Reshaping a minibinder against a Bacteroidota sorting domain

The surface this binder covers is a face of beta strands edged by loops, where oily and aromatic side chains lie among polar and charged ones. It belongs to a secretion system C-terminal sorting domain-containing protein from Bacteroidota, and the sequence may be just one domain of it. All structures and binding changes here are a model's predictions, not observations.

Target: MDCPPAPKPFTDKCIQMHIESLQPMLVEDSSHLTVLDCTTGRLVLKVLDIQGRVAKTVVTSMEEGNQRIALNMSDLRSGVYVLNAFFRDSFIKSFRFTKQ

Starting binder, 94 residues: SLDDNKEYKFSAEVTLVKDGKEVTQPITFGEITKKELRRLAKILGMSEKDALFFAHYLELMAYIKDVGNVKKIKVKAPSKKQQKKLQKAIDKLL

Computed backbone of the complex, before any changes:
């Protein structure tokens, strides 16, 4: 491991990945999640409606490097949603989007 | 009333229970621009002020729901009035 000794007792210090964007945010059928500097690991995306109900879950295995993940949103009713992203079971980021 | 280039950001301090232990850590939600706020207000049929409150509530609610082991959240907001209102609403979810 080329990471320094971990000073953070409850997080994986070796995760260098970050999620750049979810585009478009005004979604007709699909959107793309841009992920940079990823390592191997499980990515879980949960899409919640405004009542907090999970409308869909996407699970994918990430590879090293930069990746764009195509997300099919055609099965969602029109409305406002939050996409929560977890990598290796850790919350990374959330995104608001609107399905048209 | 609001500057079109202004970005609005909320943050919170979350306490989780992991392996029987409490762990407290900060979380920061993304910015919302005036343009995005105006659009959200139209979609939701509410004022921009109420839409801003709702946007931050929505992200906190989604976090609480998905993370599953949240014991408490201490919210931070630009004004004391907004902070008190948001804190009260979030506490009802926990």

Each mutant carries swaps in the binder and is compared with the template, the best design so far.

1. What do I32Y and L44F do together? The binder's loop residue I32 rests against target R96, while L44, in helix 1, only grazes target V80. Predicted binding is much weaker. The model cannot place this mutant reliably; either ring might crowd its surroundings.

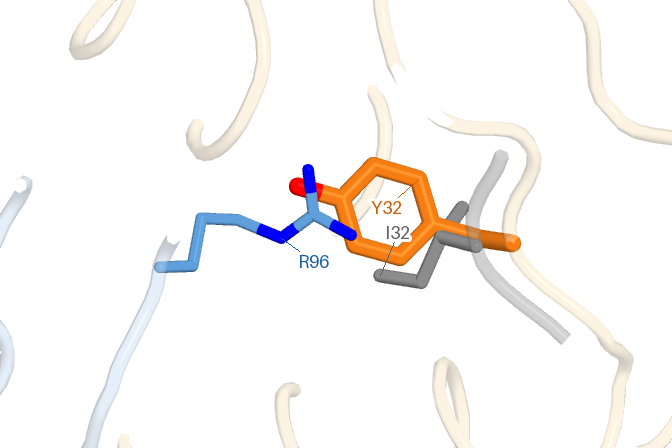
I32Y overlaid on the template's pose near R96, with the old side chain gray, the new one orange and target residues blue. These views use one predicted model apiece and draw its polar contacts as dashes; some don't hold up in repeat predictions, and the text doesn't count them.

2. How does D66F fare? In helix 2, D66 lies against target K46, L48, N84 and F86 and hydrogen-bonds to N84. The mutant is far inferior by the computed score. No dependable complex emerges, perhaps because phenylalanine adds bulk and can neither keep that bond nor complement the lysine's charge.

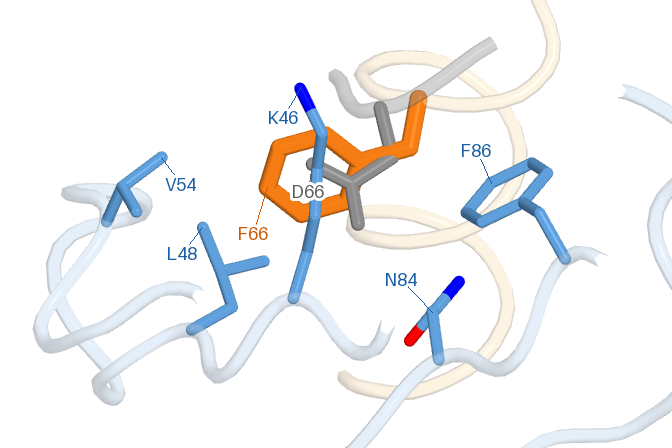
D66F among target K46, L48, V54, N84 and F86.

3. What follows from V23T and Q25R? Both positions lie in the binder's second strand, without lasting contact with the target. Predicted binding is much weaker. The new residues make no lasting contact either, and binder E59 loses its hydrogen bond to target S94. The contacts do little to explain so large a drop.

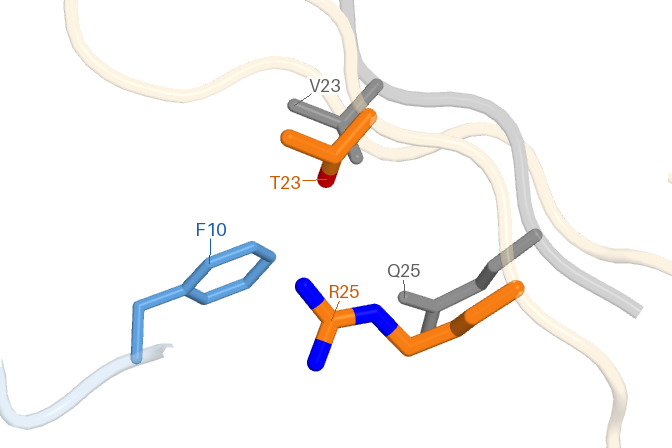
Q25R and V23T, shown with target F10.

4. What about L58Q? This helix 2 leucine nestles against target I50 and V82. By the computed score, the mutant is far inferior. Glutamine keeps both contacts and hydrogen-bonds to the backbone of target V80. Binder A55 now touches target R96, while binder E31 loses its backbone hydrogen bond to that arginine. One new bond probably cannot repay putting a polar amide on an oily patch.

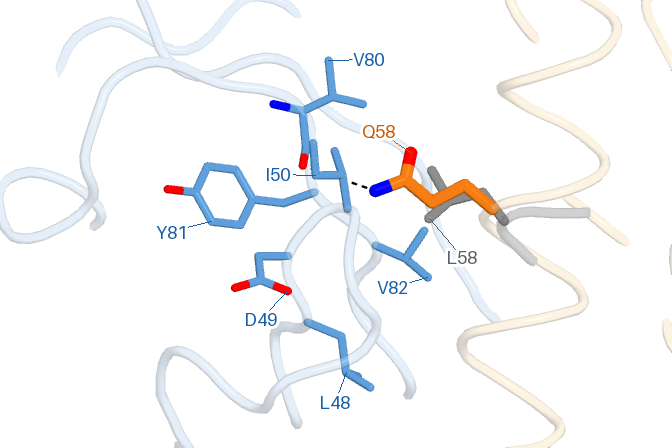
L58Q with target L48, I50, V80 and V82.

5. What does A62K bring? A62, in helix 2, touches target L48 and V82, and its backbone hydrogen-bonds to target N84. Predicted binding becomes much weaker. The binder's placement is now uncertain, suggesting that a long, charged side chain has no room where the helix approaches so closely.

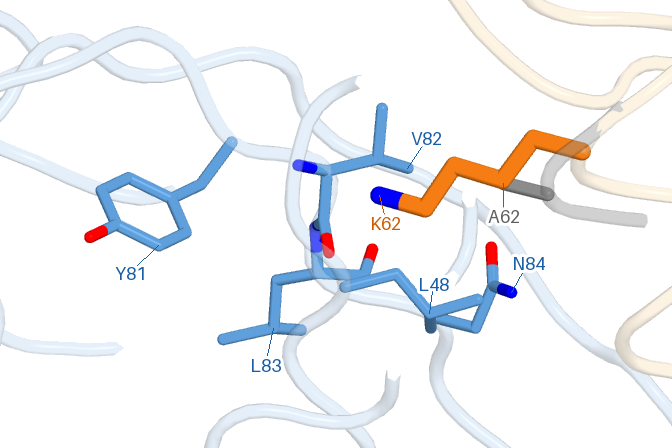
A62K overlaid on the template's pose near target L48, V82 and N84.

6. How do I43Y and L58Y compare with the template? I43, in helix 1, meets target T98, and L58 meets target I50 and V82. The pair is far inferior by the computed score, and no trustworthy pose results. Tyrosine at 58 might, like glutamine, suit the oily patch poorly, but the swap at 43 could be responsible.

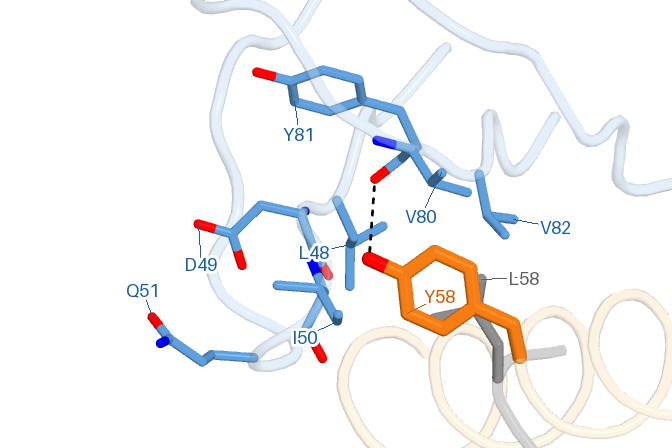
L58Y with target I50, V80 and V82.

7. What happens with Y63W? The helix 2 tyrosine leans on target F91. Predicted binding is much weaker, and the model settles on no convincing arrangement. Tryptophan is also aromatic, but its double ring may be too wide here.

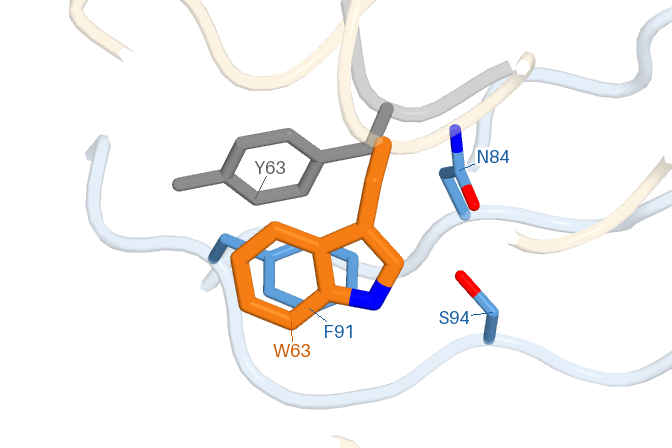
Y63W beside target N84, F91 and S94.

8. What comes of T28S and E59M? Loop residue T28 has no persistent target contact. E59, in helix 2, hydrogen-bonds to target S94 and lies along target R96, forming a salt bridge. Predicted binding is stronger, and this mutant becomes the template. S28 still makes no persistent contact, while M59 settles against target V82, S94 and F95; binder E31 loses its backbone bond to R96. This partly oily site may prefer an uncharged residue, though the two swaps are not separated.

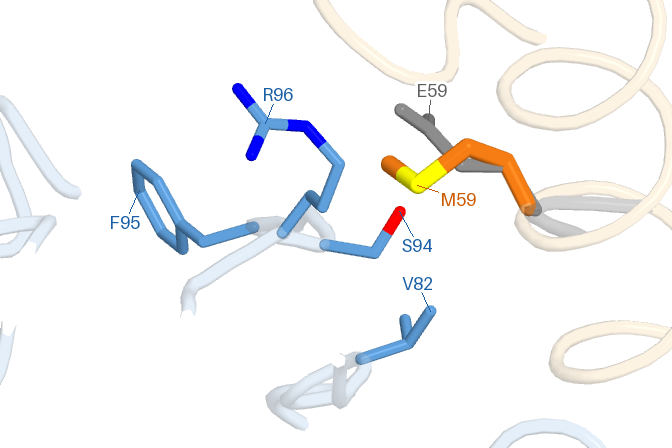
E59M with target V82, S94, F95 and R96.

9. Where do S28T and M59Q lead? S28 stays clear of the target, while M59 touches target V82, S94 and F95. The mutant is superior by the computed score and is carried forward. Q59 hydrogen-bonds to target S94, through both backbone and side chain, and to R96, against which it also rests. Binder E31 regains its bond to R96. With T28 restored, only E59Q differs from the start, so that swap accounts for the net gain. A neutral amide can both donate and accept hydrogen bonds, which probably suits this site.

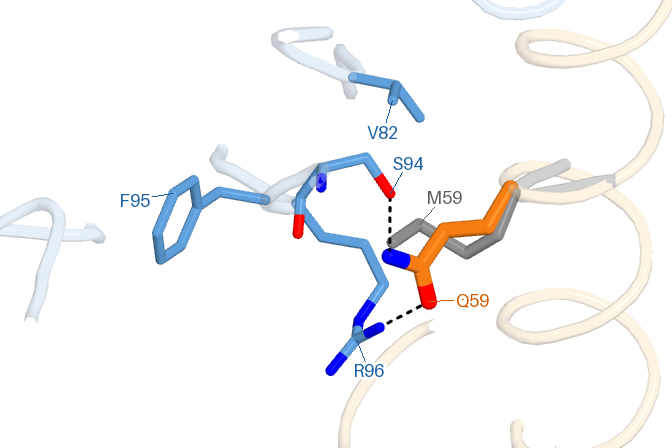
M59Q with target V82, S94, F95 and R96.

10. What is the effect of M61I? M61, in helix 2, lies across the target loop of I50, Q51 and G52. Predicted binding turns much weaker, with no reliable docking. Shorter and branched near the backbone, isoleucine may not follow that loop as flexible methionine can.

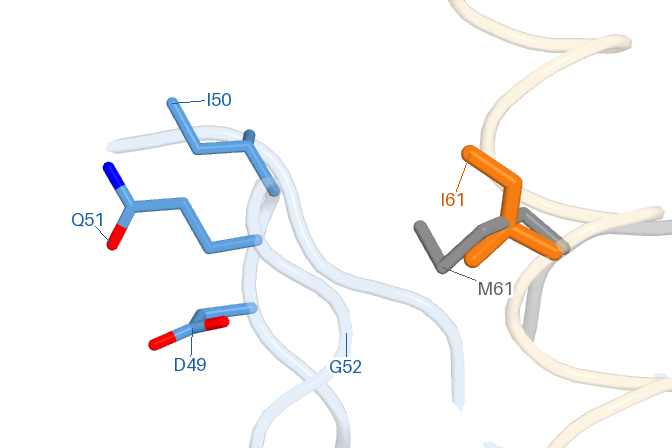
M61I beside target D49, I50, Q51 and G52.

11. How do F29I and I32W play out? In the binder's loop, F29 touches target F91 and I32 touches target R96. The computed score rates this mutant far inferior, and its position on the target is unresolved. Losing one ring or fitting in another could disturb the loop. Both aromatic swaps at 32 have partners, so neither can be blamed alone.

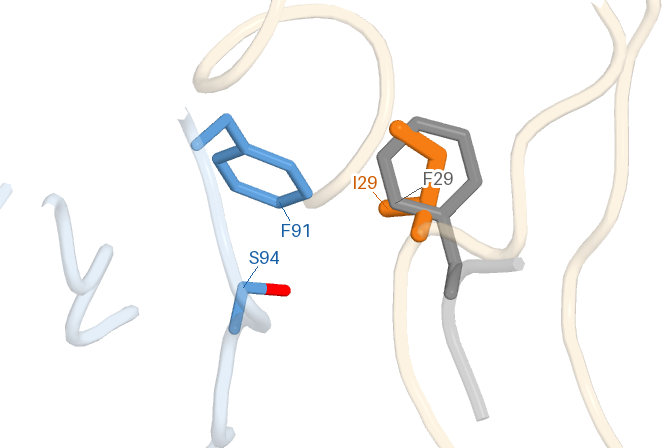
F29I near target F91 and S94.

12. What about E36S with Q59N? E36, in helix 1, touches target M25 and forms a salt bridge with target R96; Q59 hydrogen-bonds to target S94 and R96. Predicted binding is much weaker, and the model finds no credible complex. Both replacements are shorter, so either may fall short of its partners.

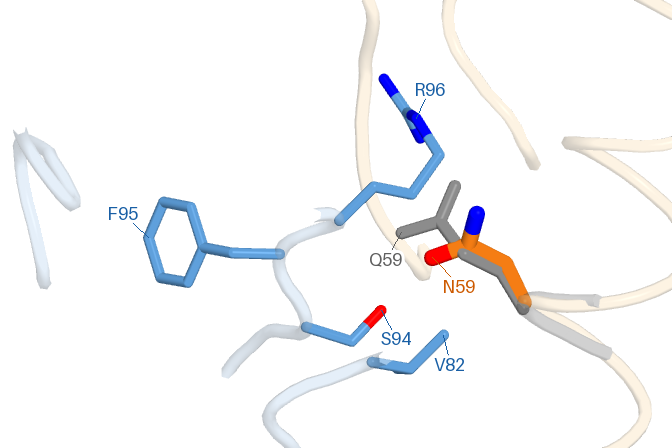
Q59N overlaid on the template's pose near target V82, S94, F95 and R96.

13. What does E36F do? The glutamate again starts against target M25, paired by charge with target R96. Predicted binding is stronger, making this the new template. F36 contacts target M25, L26, R96, F97 and T98, and filling that broad patch apparently outweighs the salt bridge. The binder's loop also changes its grip: T28 touches target K93, and T28 and G30 form backbone-to-backbone hydrogen bonds with target S94. Binder F29 lets go of target F91, and E31 of R96.

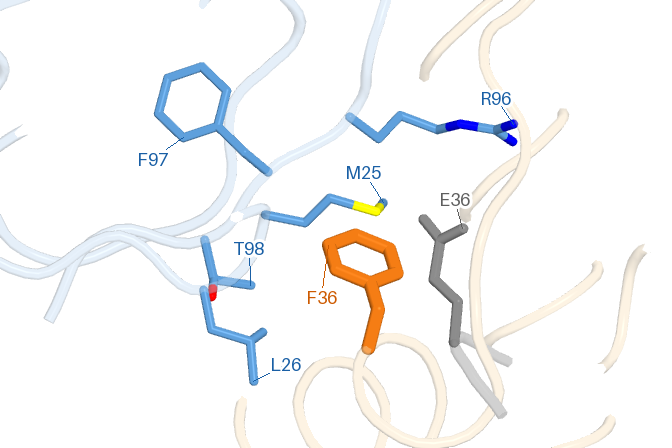
E36F among target M25, L26, R96, F97 and T98.

14. How do R39Q and N69V fare? R39, in helix 1, rests on target L26 and T98; loop residue N69 has no regular target contact. The mutant is inferior by the computed score. Q39 keeps both contacts, V69 adds none, and binder L44 now meets target V80. However, binder I27 leaves target F91, and T28 loses both target K93 and its backbone bond to S94. That looser loop may explain the decline, though neither swap is clearly its cause.

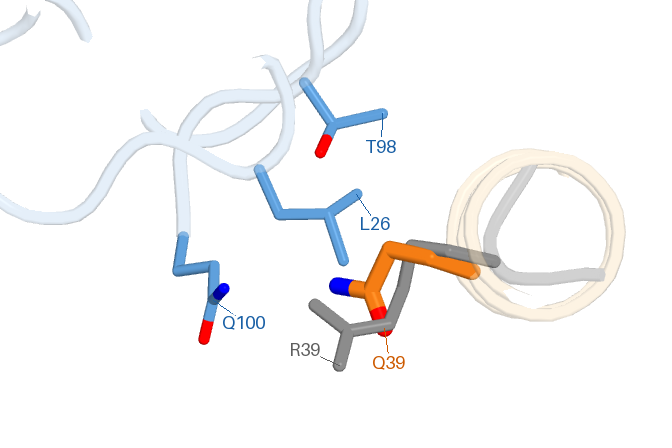
R39Q with target L26, T98 and Q100.

15. What results from I32S and F36V? I32 now touches target M25, and F36 spans target M25, L26 and R96 through T98. Predicted binding is much weaker, and the pose becomes doubtful. Shrinking both side chains plausibly leaves the patch around M25 underfilled.

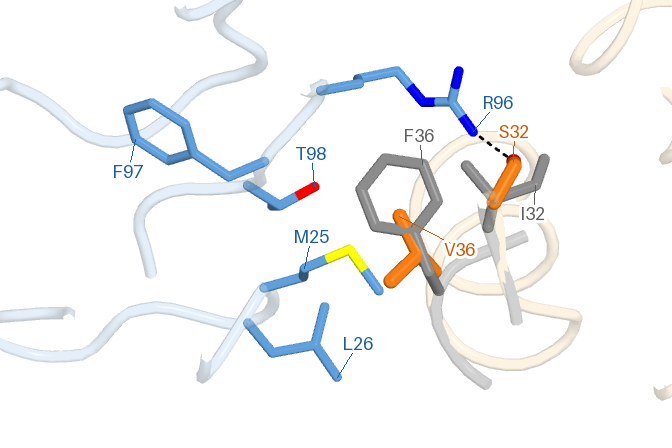
F36V and I32S with target M25, L26, R96, F97 and T98.

16. What do Q25M and K65P change? The binder's strand residue Q25 makes no sustained target contact, while K65, in helix 2, just brushes target L48, Q51 and G52. By the computed score the mutant is far inferior, and it cannot be placed with confidence. Proline may distort this contact-rich helix, although Q25M could contribute.

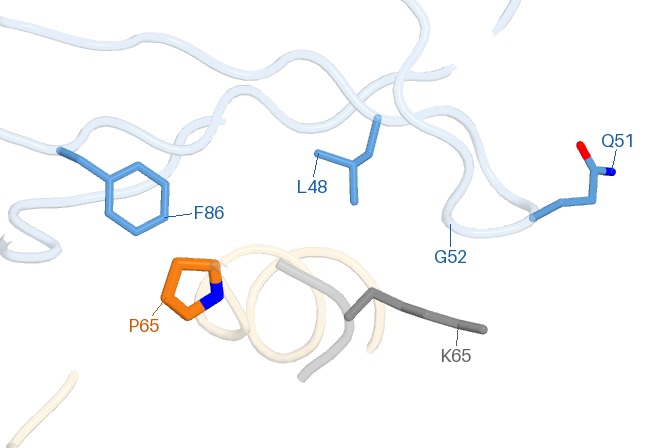
K65P overlaid on the template's pose near target L48, Q51, G52 and F86.

The best design is mutant 13, which differs from the start by E36F and E59Q. Its predicted binding is much stronger than the starting binder's, and its interface is modelled with confidence.

Final binder: SLDDNKEYKFSAEVTLVKDGKEVTQPITFGEITKKFLRRLAKILGMSEKDALFFAHYLQLMAYIKDVGNVKKIKVKAPSKKQQKKLQKAIDKLL

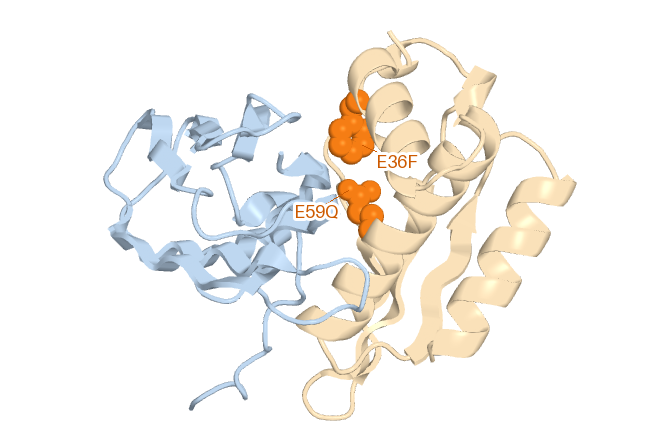
The whole final complex, with the target pale blue, the binder pale orange and side chains that differ from the start as orange spheres.

What does this target want from a binder? The predictions favor a large hydrophobic ring at binder position 36, covering target M25, L26 and R96 through T98, and a neutral glutamine at 59, hydrogen-bonding to target S94 and R96. Neither position needs a salt bridge to R96. In the best model, the binder's loop adds backbone bonds to S94 from T28 and G30.

Along helix 2, the predictions favor oily L58 against target I50 and V82, flexible M61 over Q51 and G52, small A62 near V82 and N84, Y63 against F91, and acidic D66 paired with K46 and N84. They argue against glutamine at 58, isoleucine at 61 and added bulk at 62, 63 or 66. Paired swaps give less certain warnings against rings at 32, short side chains at 36 and 59, and proline in helix 2.